Client: How does the starting design sit on its target?

The target, an Oceanotoga thioredoxin: MNLKYFISENCGVCHAMEPKIKKIAEELKINFEVFEISKNKEISGQLLIFTVPVLILFNDNLEIKRWVRNFSMIELKKYLIDYKSYFI

The starting nanobody: QVQLQESGGGLVQAGGSLRLSCAASGTLIRFMDMGWYRQAPGKERELVAGIESSGSTDYADSVKGRFTISRDNAKNTVYLQMNSLKPEDTAVYYCAVLLGGGFGEDVLARYWGQGTQVTVSS

Predicted complex (target, then binder):
């Protein structure tokens, strides 16, 4: 399972949230990747990334859920704990 | 792969009720946001009800108070209870996985079912 996090260079909210999401991913031992949309136009276009930030949970190649723009770190961590508990 | 199969459609008199089911396989709906769409002849497909993984629900104004979306995680199934049906509710109803926020945002839908016909006679 992995998290893909989509940002832009000029997005203050994106940069403020990134270290918080990274900390959650590290604590839960979930792979975490950051994508600057202007440098990753193909994957951003294929995933229909129209706003930032966007965080996507994948299980292999299956998109499970995405969080768009403003979302709670407490609810995100709770969700990921629940999800991971189903897969050992 | 994710597969969704709708059932429970049919012919019903105006004022009647139907309950649609959407059985999912290849994923656990417990962790997904789910929605019901409908498409009447000659019209665009529209989202009528959504339920988030958290349990939060939202509805199109045209069905508020008459339709209820729910889910049974143990059966991996989403339901649409449709009450006080009107002829204008006649459509093919589709289940889908919602990707992204709630109503009124850039909501994407994937893993569409085959659809189930609902026909409401006057």

Consultant: With each chain numbered sequentially, the binder's CDR1 lies against the target helix bearing Tyr79 and Tyr86, while CDR3 meets the strand around Leu62 to Arg66. All structures and binding outcomes here are computed, not measured. The best design so far is our baseline.

Client: Does F31M/Y111W strengthen or weaken the complex?

Consultant: It is predicted to weaken it greatly. Binder Phe31 lies against target Tyr79, Asp82, Tyr83 and Tyr86, and binder Tyr111 against target Leu62. The candidate has no reliable placement, so its contacts cannot explain the loss.

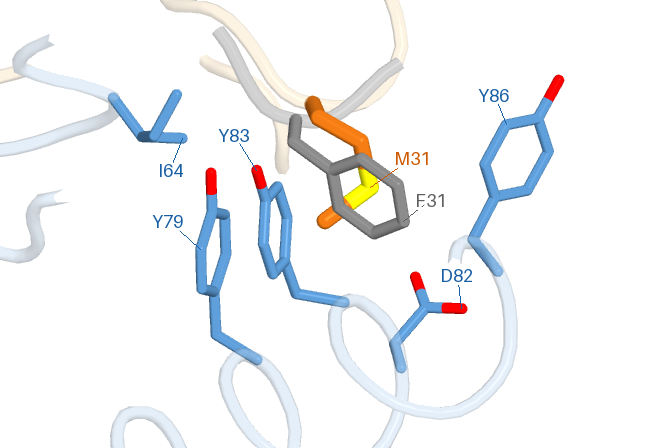
F31M near target Tyr79, Tyr83 and Tyr86, with the old side chain gray, the new orange and target residues blue. Each close-up shows one of several predicted models, with close polar atoms joined by dashes; the description keeps to bonds found in a majority of the models.

Client: Describe how L28V binds compared with the baseline.

Consultant: About equally, by prediction. The shorter valine in CDR1 keeps contact with target Tyr86 and adds Phe87, without evident benefit.

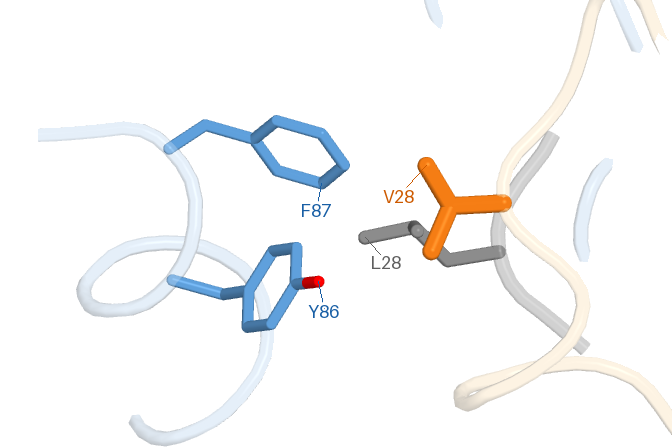
L28V beside target Tyr86 and Phe87.

Client: Is D33A neutral for binding?

Consultant: No, it is predicted to be detrimental. Asp33 in CDR1 forms a salt bridge with target Lys65. Alanine has neither the charge nor a lasting contact, suggesting that this pairing matters.

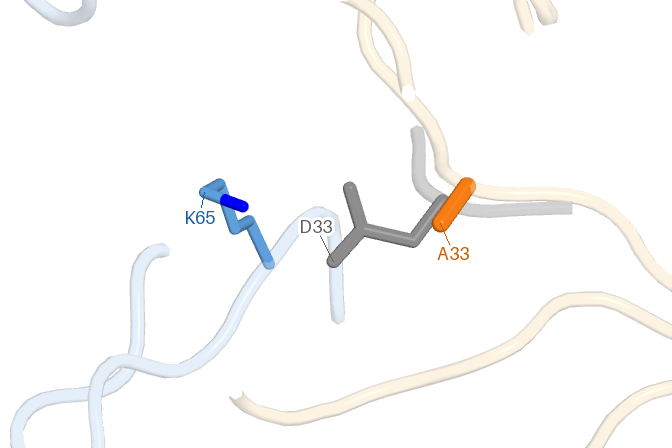
D33A beside target Lys65.

Client: Does R30L/G100S/Y111N bind more tightly?

Consultant: No, predicted binding is weaker. Binder residue 30 now only brushes target Tyr86, residue 111 leaves target Leu62, and Ser100 stays peripheral. Binder Leu99 gains a backbone hydrogen bond to target Arg66 but loses Glu63. The shorter side chains at 30 and 111 may cover too little, though neither is tested alone.

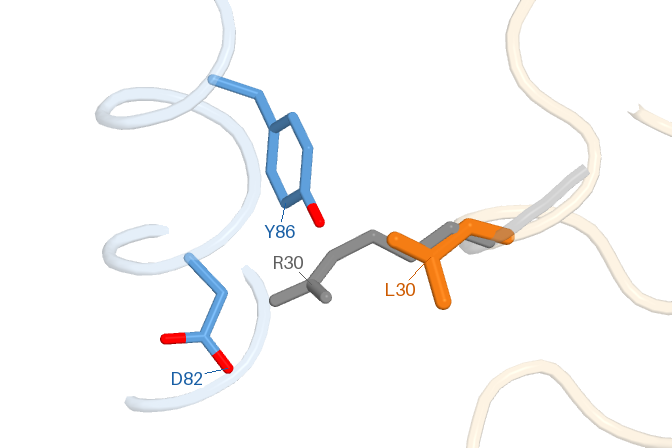
R30L near target Asp82 and Tyr86.

Client: Would F31G/G101L/D106A help or hurt?

Consultant: Hurt, the modelling says. Binder Gly31 keeps the backbone hydrogen bond to target Tyr79 but has no side chain to fill the helix surface, a plausible cost. The CDR3 substitutions also remove faint contacts with target Val68 and Thr51, so the blame cannot be separated.

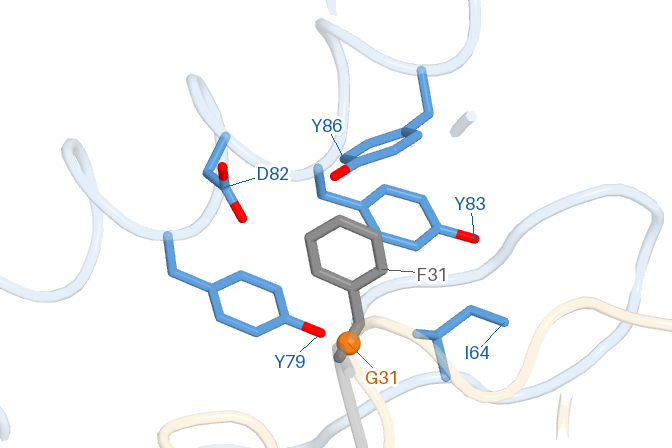
F31G near target Tyr79, Asp82, Tyr83 and Tyr86.

Client: Is F31E/S53D/G100T a tighter or looser binder?

Consultant: Far looser in prediction, with no dependable docking. Binder residues 53 and 100 previously only graze the target. Glutamate at 31 would bring negative charge among the target's tyrosines and near its Asp82, which could contribute.

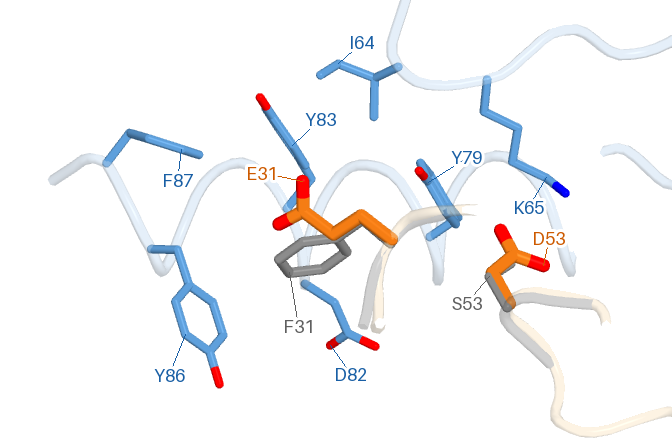
F31E and S53D, overlaid on the earlier pose, near target Lys65, Tyr79 and Asp82.

Client: Does L28V/L99F strengthen or weaken the complex?

Consultant: It strengthens the predicted complex and becomes the baseline. Binder Val28 again reaches target Phe87. In CDR3, Phe99 keeps target Glu63 and Arg66 and adds Ile64. Since L28V alone is neutral, the broader ring lying across the strand probably supplies the gain.

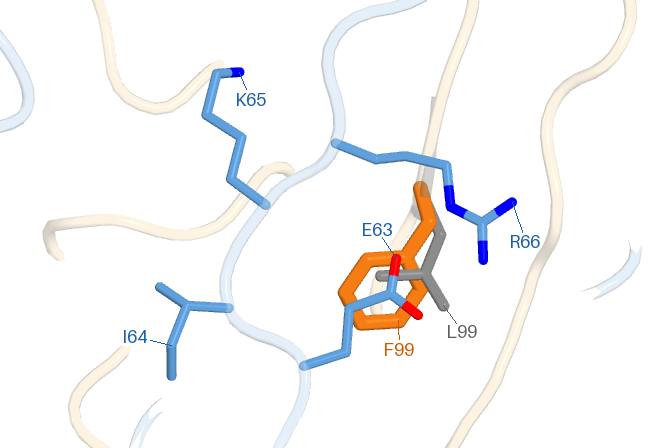
L99F against target Glu63, Ile64, Lys65 and Arg66.

Client: How does D33E/F99H/G100R compare with that baseline?

Consultant: It is expected to bind much more weakly. Binder Glu33 loses the bridge to target Lys65 despite keeping its charge, so length may matter. The smaller, more polar His99 gives up target Ile64, and Arg100 only skims the target. Any of these could contribute.

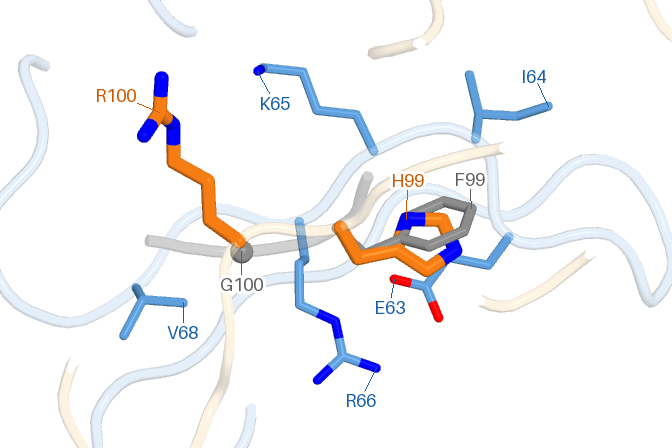
F99H and G100R near target Glu63, Ile64, Arg66 and Val68.

Client: Is E105R/L108R a neutral change?

Consultant: No, it is modelled as harmful. In this baseline, binder Glu105 pairs with target Arg69, and reversing the charge removes that bridge. Binder residue 108 shifts from target Leu48 to Phe50. Extra positive charge probably suits this arginine-bearing region poorly.

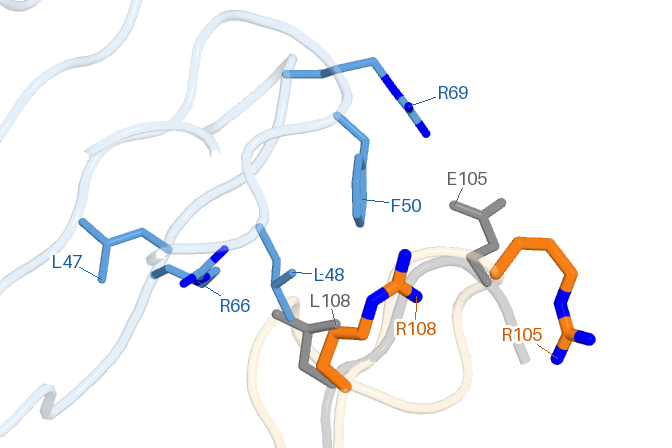
L108R and E105R near target Leu48, Phe50, Arg66 and Arg69.

Client: Does Y111W alone bind more tightly?

Consultant: No, predicted binding is essentially unchanged, so the baseline stays. Either aromatic ring at this CDR3 position rests on target Leu62.

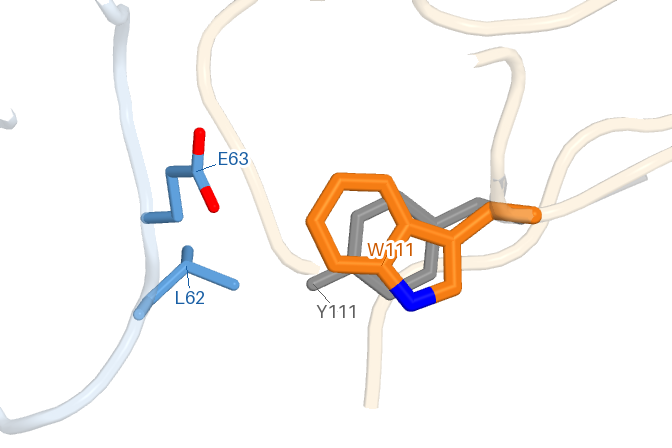
Y111W beside target Leu62 and Glu63.

Client: Would G26N/F31L/G100P help or hurt?

Consultant: It is predicted to hurt badly, leaving no trustworthy arrangement. The binder's glycines at 26 and 100 hardly meet the target but may allow necessary loop shapes, and leucine may fit the helix less well than Phe31. The cause is unresolved.

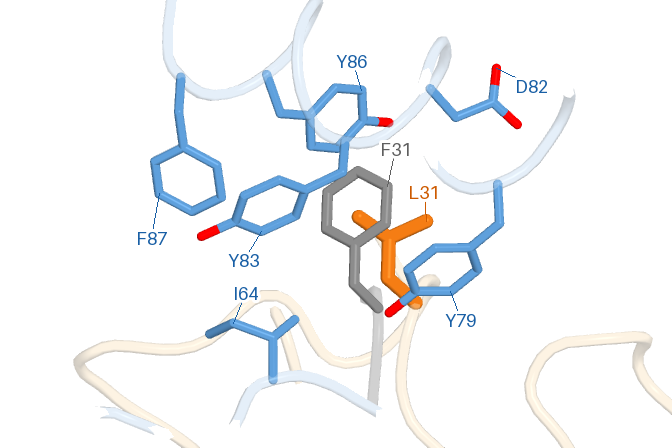
F31L near target Tyr79, Tyr83, Tyr86 and Phe87.

Client: Is G102V tighter or looser?

Consultant: Tighter, by prediction, and it becomes the baseline. Neither residue holds a contact with the target, so contacts do not explain the gain. Valine might restrict a flexible CDR3.

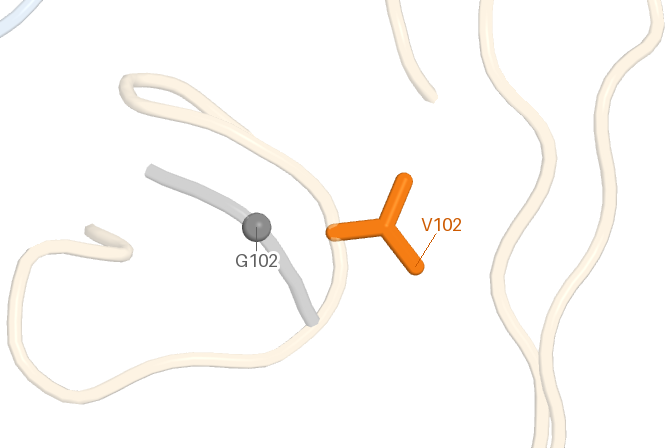
G102V, with the old binder overlaid on the new pose and no target residue close enough to draw.

Client: Does G26E/M32L/R110Y strengthen or weaken the complex?

Consultant: It sharply weakens the modelled complex. Binder residue 26 loses a faint touch on target Leu62, while Leu32 still meets target Ile64. Binder Tyr110 removes a positive charge near target Arg66 and merely grazes Leu48. These small shifts do not account for so large a loss.

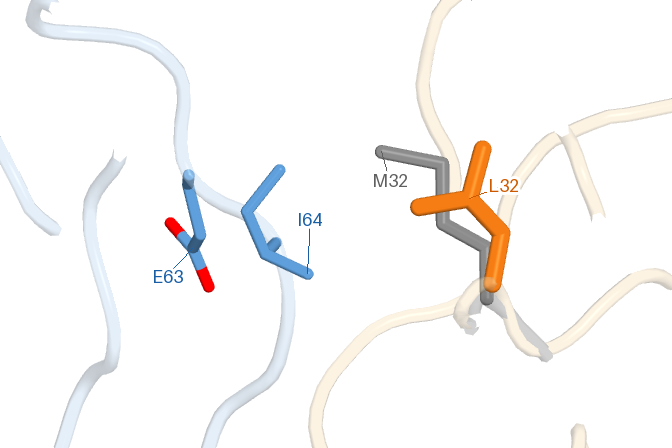
M32L beside target Glu63 and Ile64.

Client: Describe how L108I binds relative to the baseline.

Consultant: Much the same, in the predictions. Both isomers give CDR3 a hydrophobic contact with target Leu48. Leucine stays.

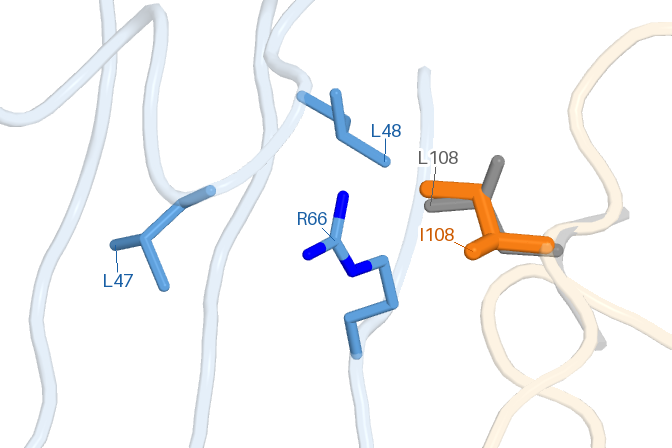
L108I near target Leu47, Leu48 and Arg66.

Client: Is V102L neutral?

Consultant: Yes, as computed. Leucine also makes no lasting target contact, consistent with an indirect role for this binder position. Valine stays.

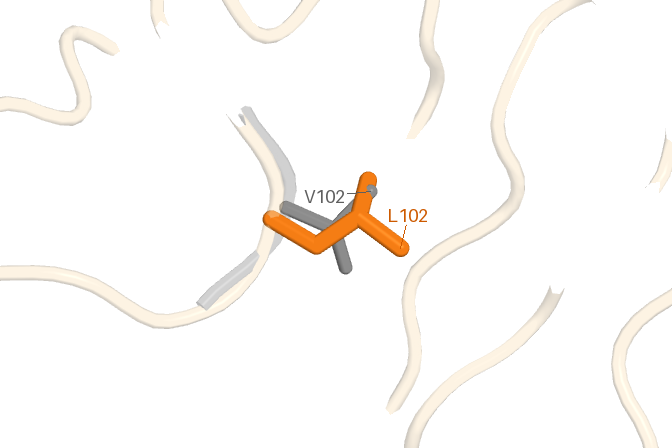
V102L, with no target residue close enough to draw.

Client: Does F31M/E105P/Y111W bind more tightly?

Consultant: Yes, it is predicted to, and it becomes the baseline. Binder Met31 preserves the hydrogen bond and helix contacts and adds target Phe87, though binder Val28 loses target Tyr86. Binder Trp111 firms up a contact with target Leu62 that has become faint. Binder residue 105 only brushes target Arg69 before and after, so proline may act on loop shape.

Client: Yet F31M/Y111W fares badly in the starting design.

Consultant: Here it comes with E105P, L28V, L99F and G102V. Context evidently matters, and no single substitution can take the credit.

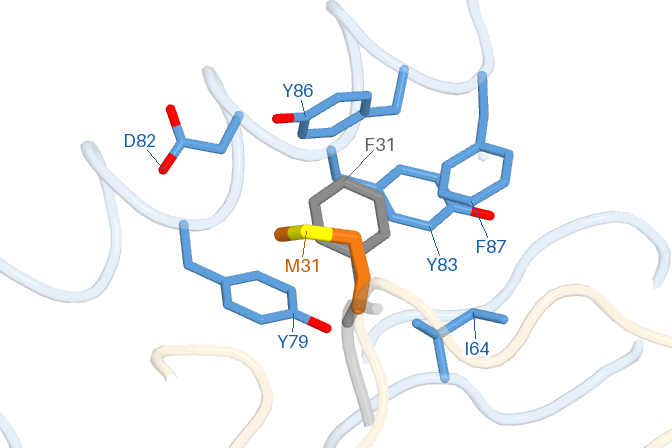
F31M against target Tyr79, Asp82, Tyr83, Tyr86 and Phe87.

Client: Would F99P help or hurt?

Consultant: Hurt severely, by prediction. Binder Phe99 now spans target Glu63 through Arg66. Proline keeps Glu63 and makes a backbone hydrogen bond with Arg66, but abandons Ile64 and Lys65. Even with a new hydrogen bond from binder Arg30 to target Tyr86, the ring's coverage appears hard to replace.

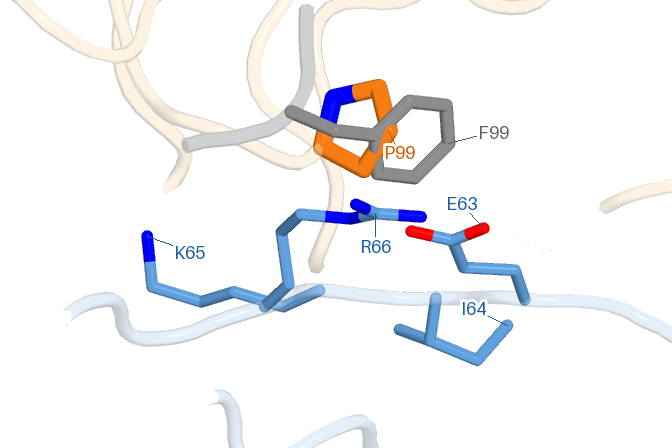
F99P beside target Glu63, Ile64, Lys65 and Arg66.

Client: On this baseline, is L108I tighter or looser?

Consultant: Neither; predicted affinity is about equal. Isoleucine keeps target Leu48 and adds Arg66 to no clear advantage, so leucine remains.

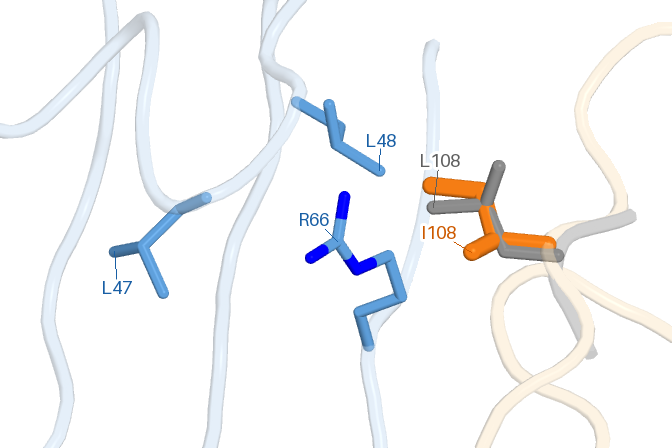
L108I near target Leu47, Leu48 and Arg66.

Client: Does R110N strengthen or weaken the complex?

Consultant: It weakens it in the model. Binder Arg110 sits near the like-charged target Arg66, but here also forms a salt bridge with target Glu63. Asparagine loses both, and binder Phe99 loses target Lys65. The bridge seemingly outweighs the repulsion.

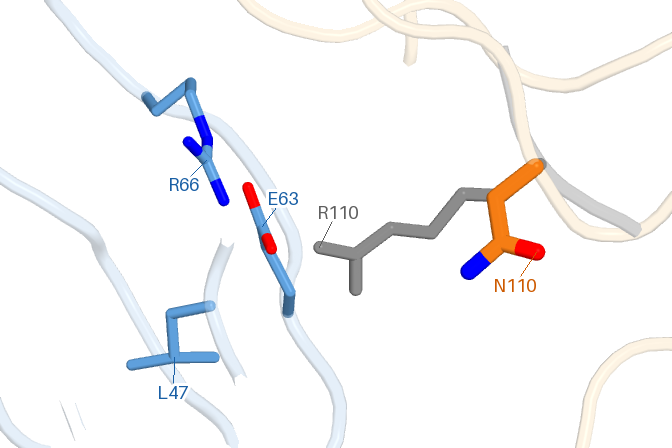
R110N near target Leu47, Glu63 and Arg66.

Client: Which design is best overall?

Consultant: The one carrying L28V/F31M/L99F/G102V/E105P/Y111W. It is predicted to bind far better than the start, with a confidently modelled interface.

Its sequence: QVQLQESGGGLVQAGGSLRLSCAASGTVIRMMDMGWYRQAPGKERELVAGIESSGSTDYADSVKGRFTISRDNAKNTVYLQMNSLKPEDTAVYYCAVLFGGVFGPDVLARWWGQGTQVTVSS

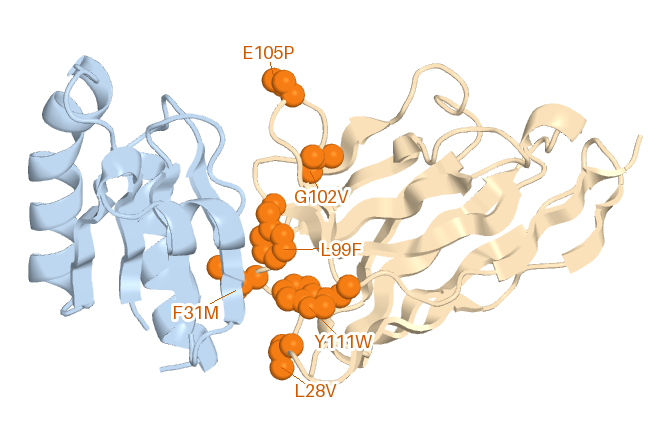
The final complex, with the target pale blue, the binder pale orange and side chains that differ from the start as orange spheres.

Client: What does this target want from a binder?

Consultant: The predictions favor covering both its helix and its strand. The helix from Tyr79 to Phe87 takes a sizeable hydrophobic side chain at binder position 31, phenylalanine or, in a suitable context, methionine, flanked by Val28 and Arg30. The strand favors the binder's Phe99 across it, Met32 against target Ile64, and an aromatic residue at 111 against target Leu62. Target Leu48 accepts leucine or isoleucine at binder position 108.

Charges are best matched: binder Asp33 with target Lys65, and binder Arg110 with target Glu63. Binder Asp106 also bridges to target Arg69 in the final model, though it is never tested alone. Valine or leucine at binder position 102 is favored over glycine, without direct contact.

The predictions argue against proline at binder position 99 and against removing the charges at 33 or 110. Less certainly, since they appear only in combinations, avoid glycine, glutamate or leucine at 31, added arginines in CDR3, and replacing Gly26 or Gly100.